The target is a leucine-rich repeat domain-containing protein from Encephalitozoon, possibly a single domain of it. The site is a patch of helices and loops where exposed hydrophobic side chains lie among charged ones, and the binder is a nanobody. All structures and outcomes here are computer predictions, with nothing measured in a lab.

Target sequence: MRLGTGVIGAMWIIDTVFSLRGREKYVCLNYSGRRERNVPREVFESIMRGEKIIELDISRNNIDRLPPYFEKLSFVKVLDASNNELKYISDSILGLASLEKLNLNNNNLLYLPKEITLLEHLEELSVRNNQLRMLPEEIHNMDSLVRLDLGNNELAALPFGIGALDNLRILNLEGNLFNTLPLILGYLENLEKIIFTKNKRLRKIPRKLIEILADSKSLVLLDLRGNNRLREESSGDNVGWKELKNILGNKVKLSQEEEN

Starting nanobody: QVQLQESGGGLVQPGGSLRLSCAASGFTLSKYFISWVRQAPEKGLEWVSTIKGKSGKTYYKDSVKGRFTVSRDNAKNTLYLQMNSLKPEDAAQYYCARPDSEAEDFEGLGFDLRGQGTQVTVSS

In silico complex, binder last:
């Protein structure tokens, strides 16, 4: 095997496709697990050799910033920068014009800059285990998003513009600070899965939302397990978990029912 | 600057028709929910209809379903409200509006952007 993760970190992985028609050299680079404080200079050297980096894995290091030359990574489709020490994302991220999948899990991010919403081809964004308290209002720009993972952050609300994400199929909001299931989720036309587990403050489930979700042709899962403050009985404009189960049937998962 | 500008209002007889326009500048209409709302004299704002994002799905208040049609021309960045079979109760100042980021629902009346409005008068 020419590629793999090394003993004290990632083995270097270079996968080269040499096309006679274009004389182009495409590479996939894996520098995971090296405990580096900076993005390995081999990434910069690859750029200088004229190599077109398609996938870049710099996960499991001690990186606290992405260098300015990231603006030159215009062919990267998959970036894994998870398990680092990033506190912010610089606007050099805009240079990753082909980016389809971005993994920022397990960093120290307090916010996502609005510039991330200009990544026109981004289909998967994962930002689990950060300290996000809000999303950029410009999230409506992210027309290509199919999967959004915001688990284990500090979110208590979603910007209304999230409802315009017509391609979104999977939304993970596990382990956040919501006290109400957001009504805007009902207007995500192609949403298939809503993971809303372990929102310990969740008490209110709007009736209007559940009526919309009951009519959804795309929804297959509303996962509400680990929400111990949900009320058993409905009250006014809010649905209790017994009525919720009656309305949504097998589409909803509830811890209250599993214990029985 | 970011603006919405309505036009096309006027005086019409009961049963008549009008077509309102809402031109947007400084942002792309098809990225947002955009609503038509109206306000009759000495009354509060009332939600009329909404068009959504790129899909263009439309929603209507029950009292206008079948009579009003929202459409959008993305090339002109302009929203339209075709109003047919107008009734005296439809007389109002009509606004196009963009729900704010903290809105809970598009039928709500919290907007971060609204035009100056255009008057629709239905004579008796």

Numbering runs sequentially along each chain, without an antibody scheme. The nanobody ends at position 124, and every target residue mentioned has a higher number.

The starting design uses all three of its binding loops, or CDRs. In CDR1, Lys31 and Tyr32 meet the target's His140, while Phe33 lies against target Phe160, Gly163, Ala164 and Tyr187. CDR2 faces the target's acidic Asp166 and Glu189. CDR3 reaches from target Glu137 across Phe160 to Lys208.

The first variant, P99G+E104P, gives a large predicted loss against the start. In CDR3, Pro99 originally rests on the target's Phe160, and Glu104 grazes Phe160, Leu183 and Ile184. The variant cannot be placed reliably on the target, so its contacts are unknown. Removing one rigid proline and adding another may distort the loop.

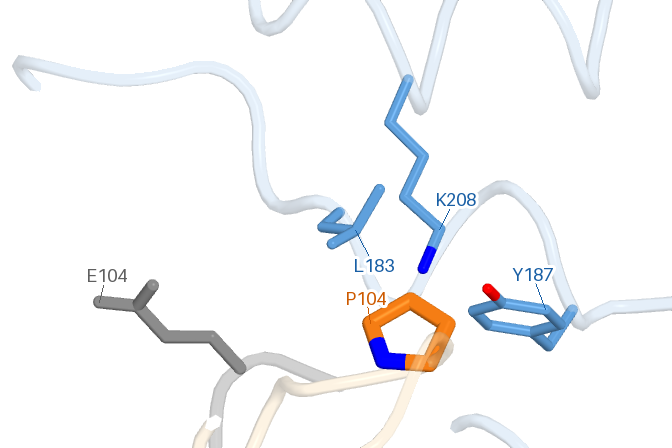
E104P, with the variant laid onto the earlier pose, showing the old side chain in gray, the new one in orange, and target Leu183, Tyr187 and Lys208 in blue. In every panel, a dashed line is a polar contact in that particular model; some don't hold up in repeat predictions, and the text doesn't count them.

With Y32F+D100Y+S101L, the modelled interface deteriorates. Phe32 still leans on the target's His140 but lacks tyrosine's hydroxyl and loses the hydrogen bond. In CDR3, Tyr100 is as marginal a contact as Asp100. Ser101 hydrogen-bonds to target Glu137 and pairs backbone to backbone with Phe160, whereas Leu101 only lies against Pro159. Binder Ser55, Ala103 and Asp105 also lose contacts, so the cost cannot be assigned to one position.

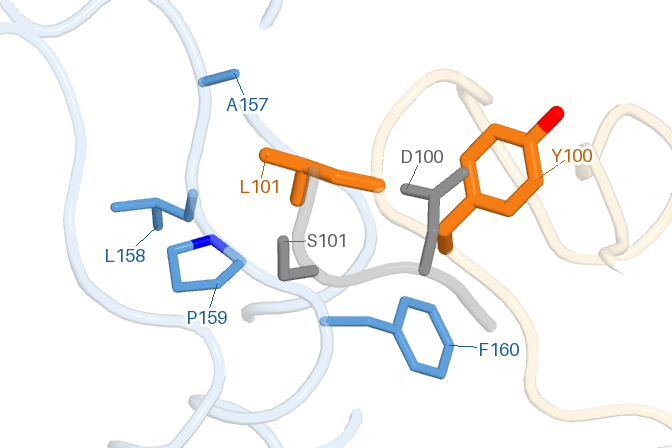
S101L and D100Y near target Ala157, Leu158, Pro159 and Phe160, with the old binder laid onto the new pose.

K31A+Y32H+D100W is predicted to bind more weakly than the start. Alanine gives up Lys31's salt bridge to the target's Asp143 and most of its contact with His140. His32 finds no lasting partner, and Trp100, for all its bulk, only brushes target Phe160. A looser hold by CDR1 is the likely explanation.

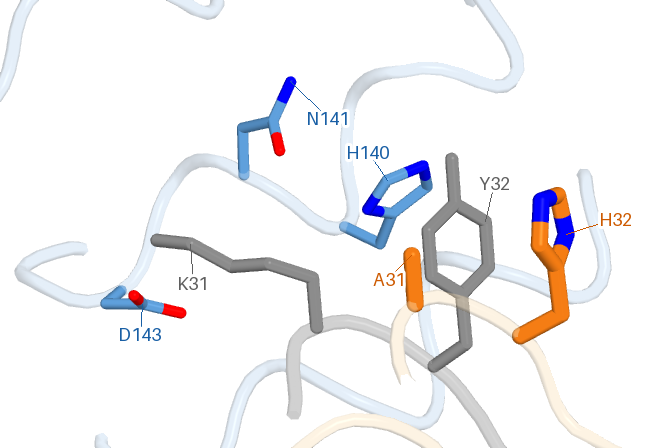
K31A and Y32H beside target His140, Asn141 and Asp143.

D100S alone leaves the prediction essentially unchanged, and the start remains the best design so far. Serine, like aspartate, hardly reaches the target's Phe160. The backbone hydrogen bond from binder Ser55 to target Asp166 disappears without evident cost.

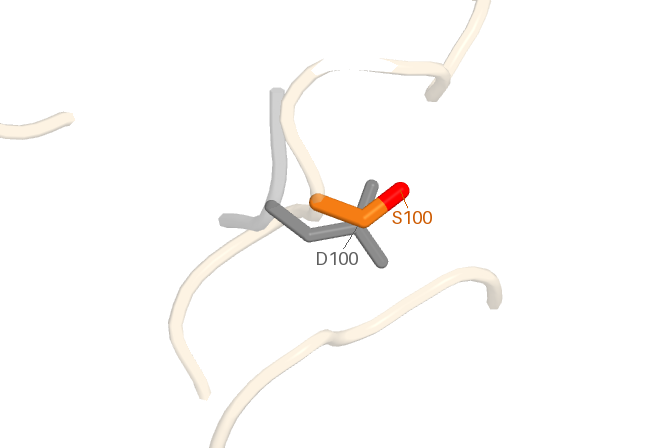
D100S, with no target residue close enough to draw.

For K52V+D105W, the predicted loss is large. Lys52 in CDR2 forms salt bridges with the target's Asp166 and Glu189 and hydrogen-bonds to the backbone of Gly163 and Tyr187. Asp105 in CDR3 touches target Leu183, hydrogen-bonds to Tyr187 and pairs with Lys208. With both replaced by hydrophobic residues, no dependable binding geometry emerges. The matched charges probably help position the nanobody, although their separate shares are unknown.

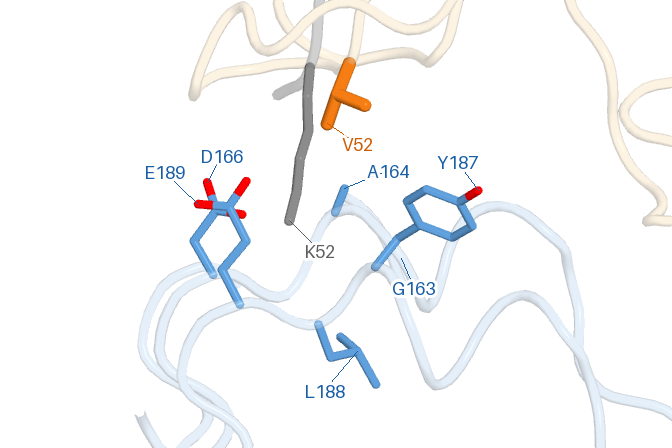
K52V among target Gly163, Ala164, Asp166, Tyr187 and Glu189.

G110N brings a predicted gain and becomes the best design so far. Neither glycine nor asparagine at this CDR3 position keeps contact with the target, and binder Ser55 even loses its hydrogen bond to target Glu189. The contacts do not explain the gain, though replacing a flexible glycine might steady the loop. The following variants all carry Asn110.

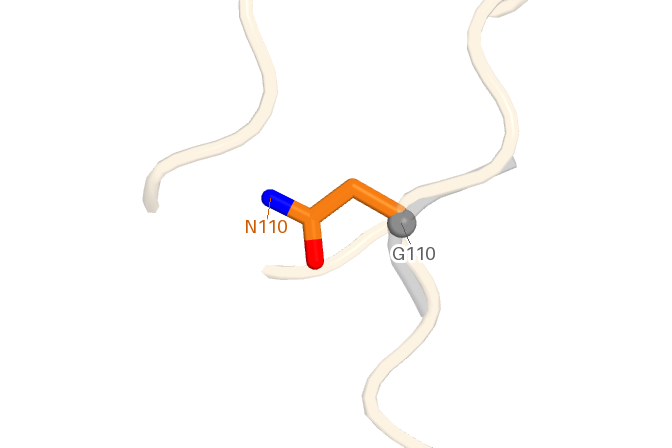
G110N, with no target residue close enough to draw.

On this background, S101L makes the modelled interface deteriorate sharply. Leucine keeps the backbone pairing with the target's Phe160 and still touches Glu137, but cannot hydrogen-bond to it as serine does. A bulky nonpolar group beside a carboxylate is plausibly a poor match, since it displaces water and offers no bond in return. Binder Ser55 regains its bond to target Glu189, which does not make up the difference.

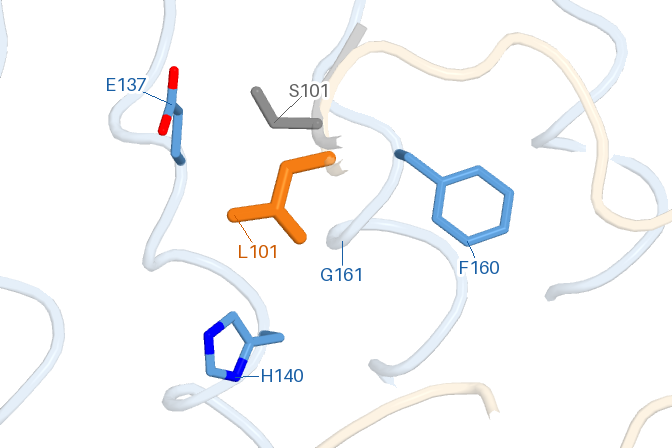
S101L beside target Glu137, His140, Phe160 and Gly161.

P99E+S101T is predicted to bind more weakly. Where Pro99 rests on the target's Phe160, Glu99 instead engages Tyr187 and forms a salt bridge with Lys208. Thr101 lies against Phe160 without serine's hydrogen bonds. The whole nanobody shifts, bringing its framework residues Trp47 and Thr50 onto the target while Tyr32 and Phe33 lose some packing. An attractive new salt bridge, it seems, need not repay the contacts lost in a rearrangement.

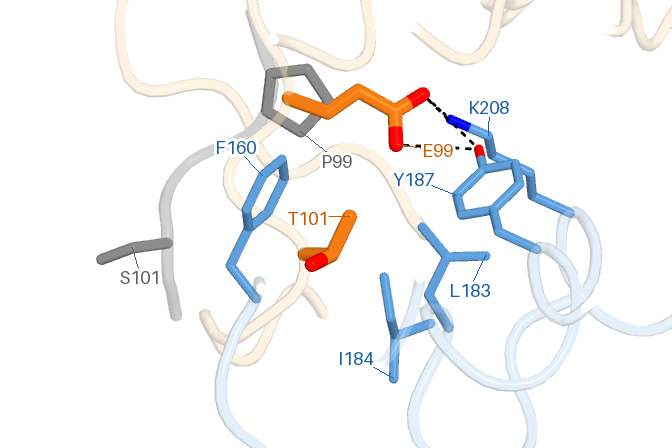
S101T and P99E near target Phe160, Tyr187 and Lys208, with the old binder laid onto the new pose.

A predicted loss follows from Y32D+F33P. Asp32 lets go of the target's His140, and Pro33 reaches Phe160 but not Gly163 or Ala164. Binder Phe106 and Glu107 pick up contacts, but Ser101 loses its hydrogen bonds. The aromatic rings of CDR1 probably cover this surface in a way that smaller residues cannot, and proline may also bend the loop.

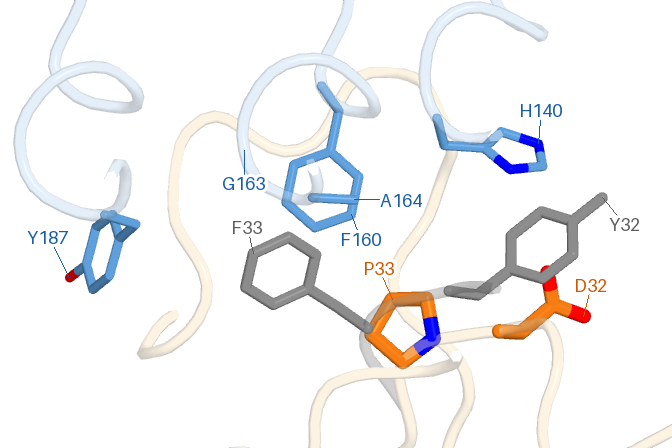
F33P and Y32D with target His140, Phe160, Gly163, Ala164 and Tyr187.

With F33V+S55A, the modelled interface deteriorates. Valine, like proline, holds on to the target's Phe160 but falls short of Gly163 and Ala164. In CDR2, Ala55 loses serine's hydrogen bonds to target Asp166. Binder Phe106 gains contact with target Gly163 and Ile184 without rescuing the variant. Both replacements of Phe33 suggest that a broad ring suits the surface left open by small target residues, but neither is tested alone.

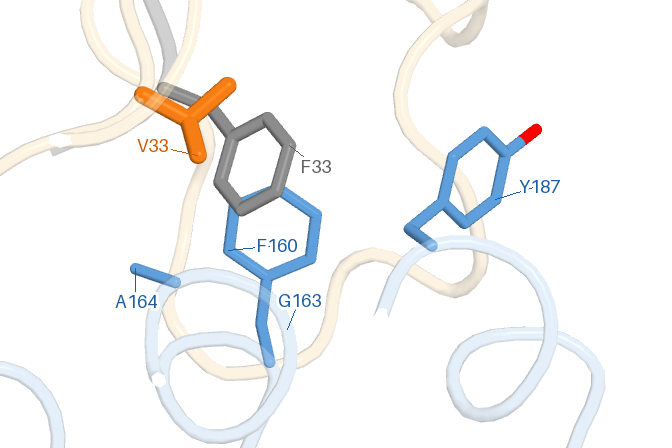
F33V facing target Phe160, Gly163, Ala164 and Tyr187.

A103V produces a predicted loss. Alanine and valine both sit against the target's Phe160, so the contacts give no clear reason. There may be room in this part of CDR3 for a methyl group but too little for a branched side chain.

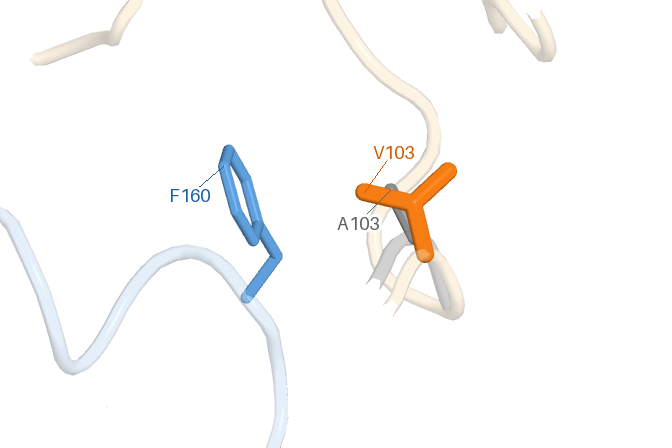
A103V next to target Phe160.

The CDR3 variant A103M+D105G+F106R is expected to bind more weakly. Met103 leaves the target's Phe160 and merely skims Ala156 and Ala157. Gly105 has no charge to pair with target Lys208, and Arg106 trades phenylalanine's packing against Phe160 and Tyr187 for a faint touch on Leu183. The nanobody moves, and its Ser101 loses its hydrogen bonds. Together, the replacements appear to strip CDR3 of both hydrophobic and charged attachments.

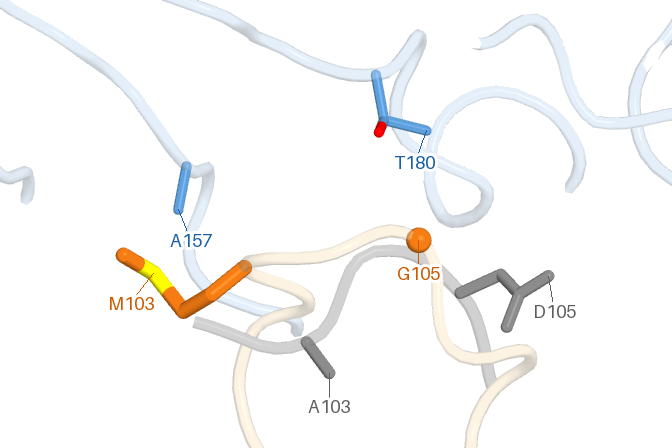
D105G and A103M near target Ala157 and Thr180, with the old binder laid onto the new pose.

Y32W+K54R+F106L makes no appreciable difference to the prediction and is not carried forward. Each new residue does its predecessor's job. Trp32 lies on the target's His140, Arg54 in CDR2 keeps a salt bridge with Asp143, and Leu106 covers Phe160 and Tyr187. These positions seem to tolerate a change of shape when their aromatic, positive or hydrophobic character is preserved.

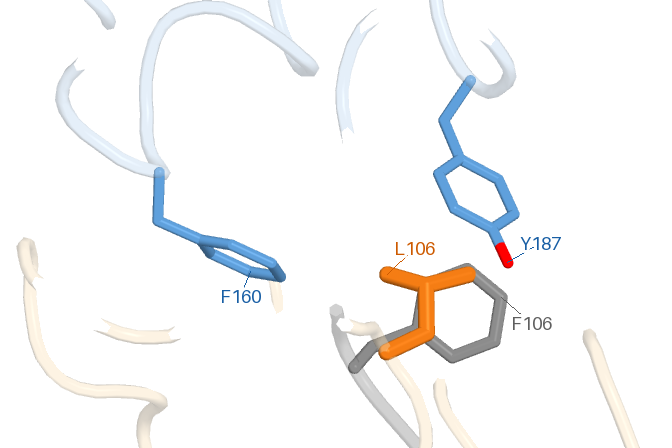
F106L against target Phe160 and Tyr187.

With D100S+E104D, the modelled interface improves, making this the best design so far. Both positions stay at the fringe, with residue 100 just reaching the target's Phe160 and residue 104 grazing Phe160, Leu183 and Ile184. Direct contacts therefore do not account for the gain. D100S alone was neutral, but that was before Asn110 was present, so the credit cannot simply go to E104D.

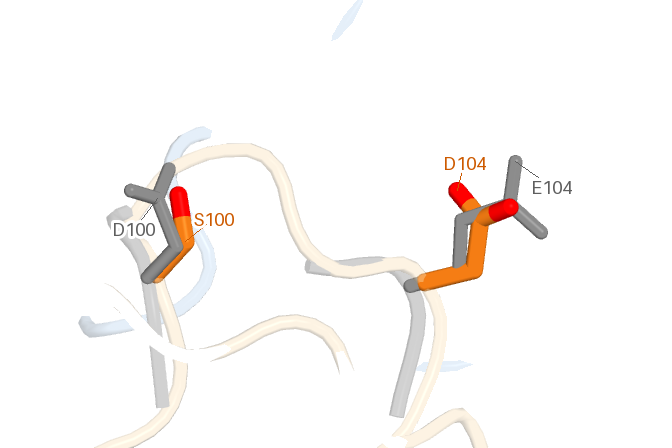
E104D and D100S, with no target residue close enough to draw.

Built on that design, K57R+D104E+F106V is predicted to bind more tightly and is carried forward. Arg57 in CDR2 lies against the target's Glu189 as lysine does, keeping a positive group near the acid. Position 104 returns to glutamate and remains peripheral. Val106 retains contact with target Tyr187 but not Phe160, and binder Tyr32 loses a hydrogen bond to target His140. No new contact explains the gain, and no single replacement can claim it.

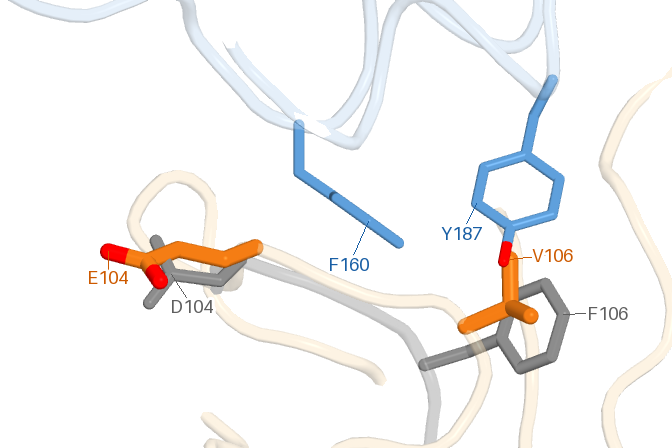
F106V and D104E near target Phe160 and Tyr187.

S101T leaves predicted binding about the same, so serine stays. Both residues touch the target's Glu137 and pair with the backbone of Phe160. Set beside leucine's result, this suggests that the position suits a small, hydroxyl-bearing side chain. Size may matter as much as bonding, since in this background even serine lacks the hydrogen bond to Glu137. The result also points to P99E as the likelier cause of the loss with P99E+S101T, although the backgrounds differ.

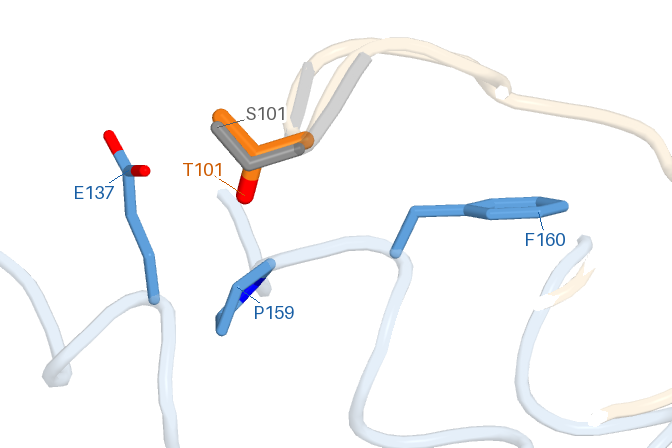
S101T beside target Glu137, Pro159 and Phe160.

The best design overall carries K57R+D100S+F106V+G110N. It shows a large predicted gain over the start, and its interface is modelled with confidence.

Final nanobody: QVQLQESGGGLVQPGGSLRLSCAASGFTLSKYFISWVRQAPEKGLEWVSTIKGKSGRTYYKDSVKGRFTVSRDNAKNTLYLQMNSLKPEDAAQYYCARPSSEAEDVEGLNFDLRGQGTQVTVSS

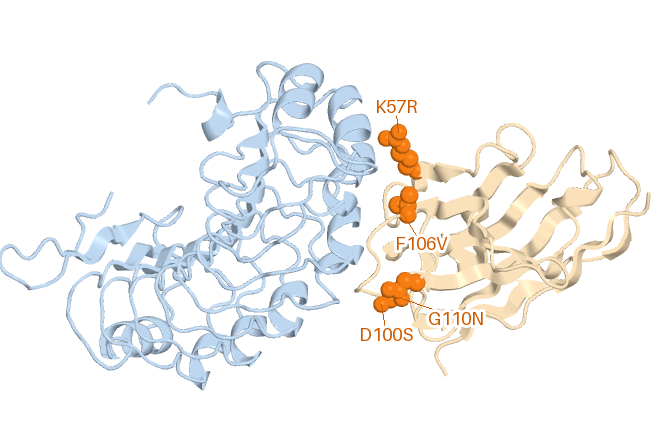
The whole final complex, with the target in pale blue, the binder in pale orange and the side chains that differ from the start as orange spheres.

The predictions favor a binder that covers the target's Phe160 and Tyr187 with well-fitted nonpolar side chains. On the nanobody, that means a broad aromatic ring at 33, proline at 99, alanine at 103 and a hydrophobic residue at 106, where phenylalanine, leucine and valine all appear acceptable. A large aromatic residue at 32 maintains contact with target His140, and serine or threonine at 101 fits beside target Glu137 while its backbone pairs with Phe160.

Around this center, the predictions favor complementary charges: binder Lys52 for target Asp166 and Glu189, supported by Ser55 and a positive residue at 57; lysine or arginine at 54 for target Asp143; and binder Asp105 and Glu107 for target Lys208. Many of these preferences rest on combined replacements, whereas Asn110 helps on its own despite lying off the interface. The changes to avoid are added bulk at 101 or 103, shrinking the CDR1 aromatics, removing the charges at 52 and 105, and moving the proline within CDR3.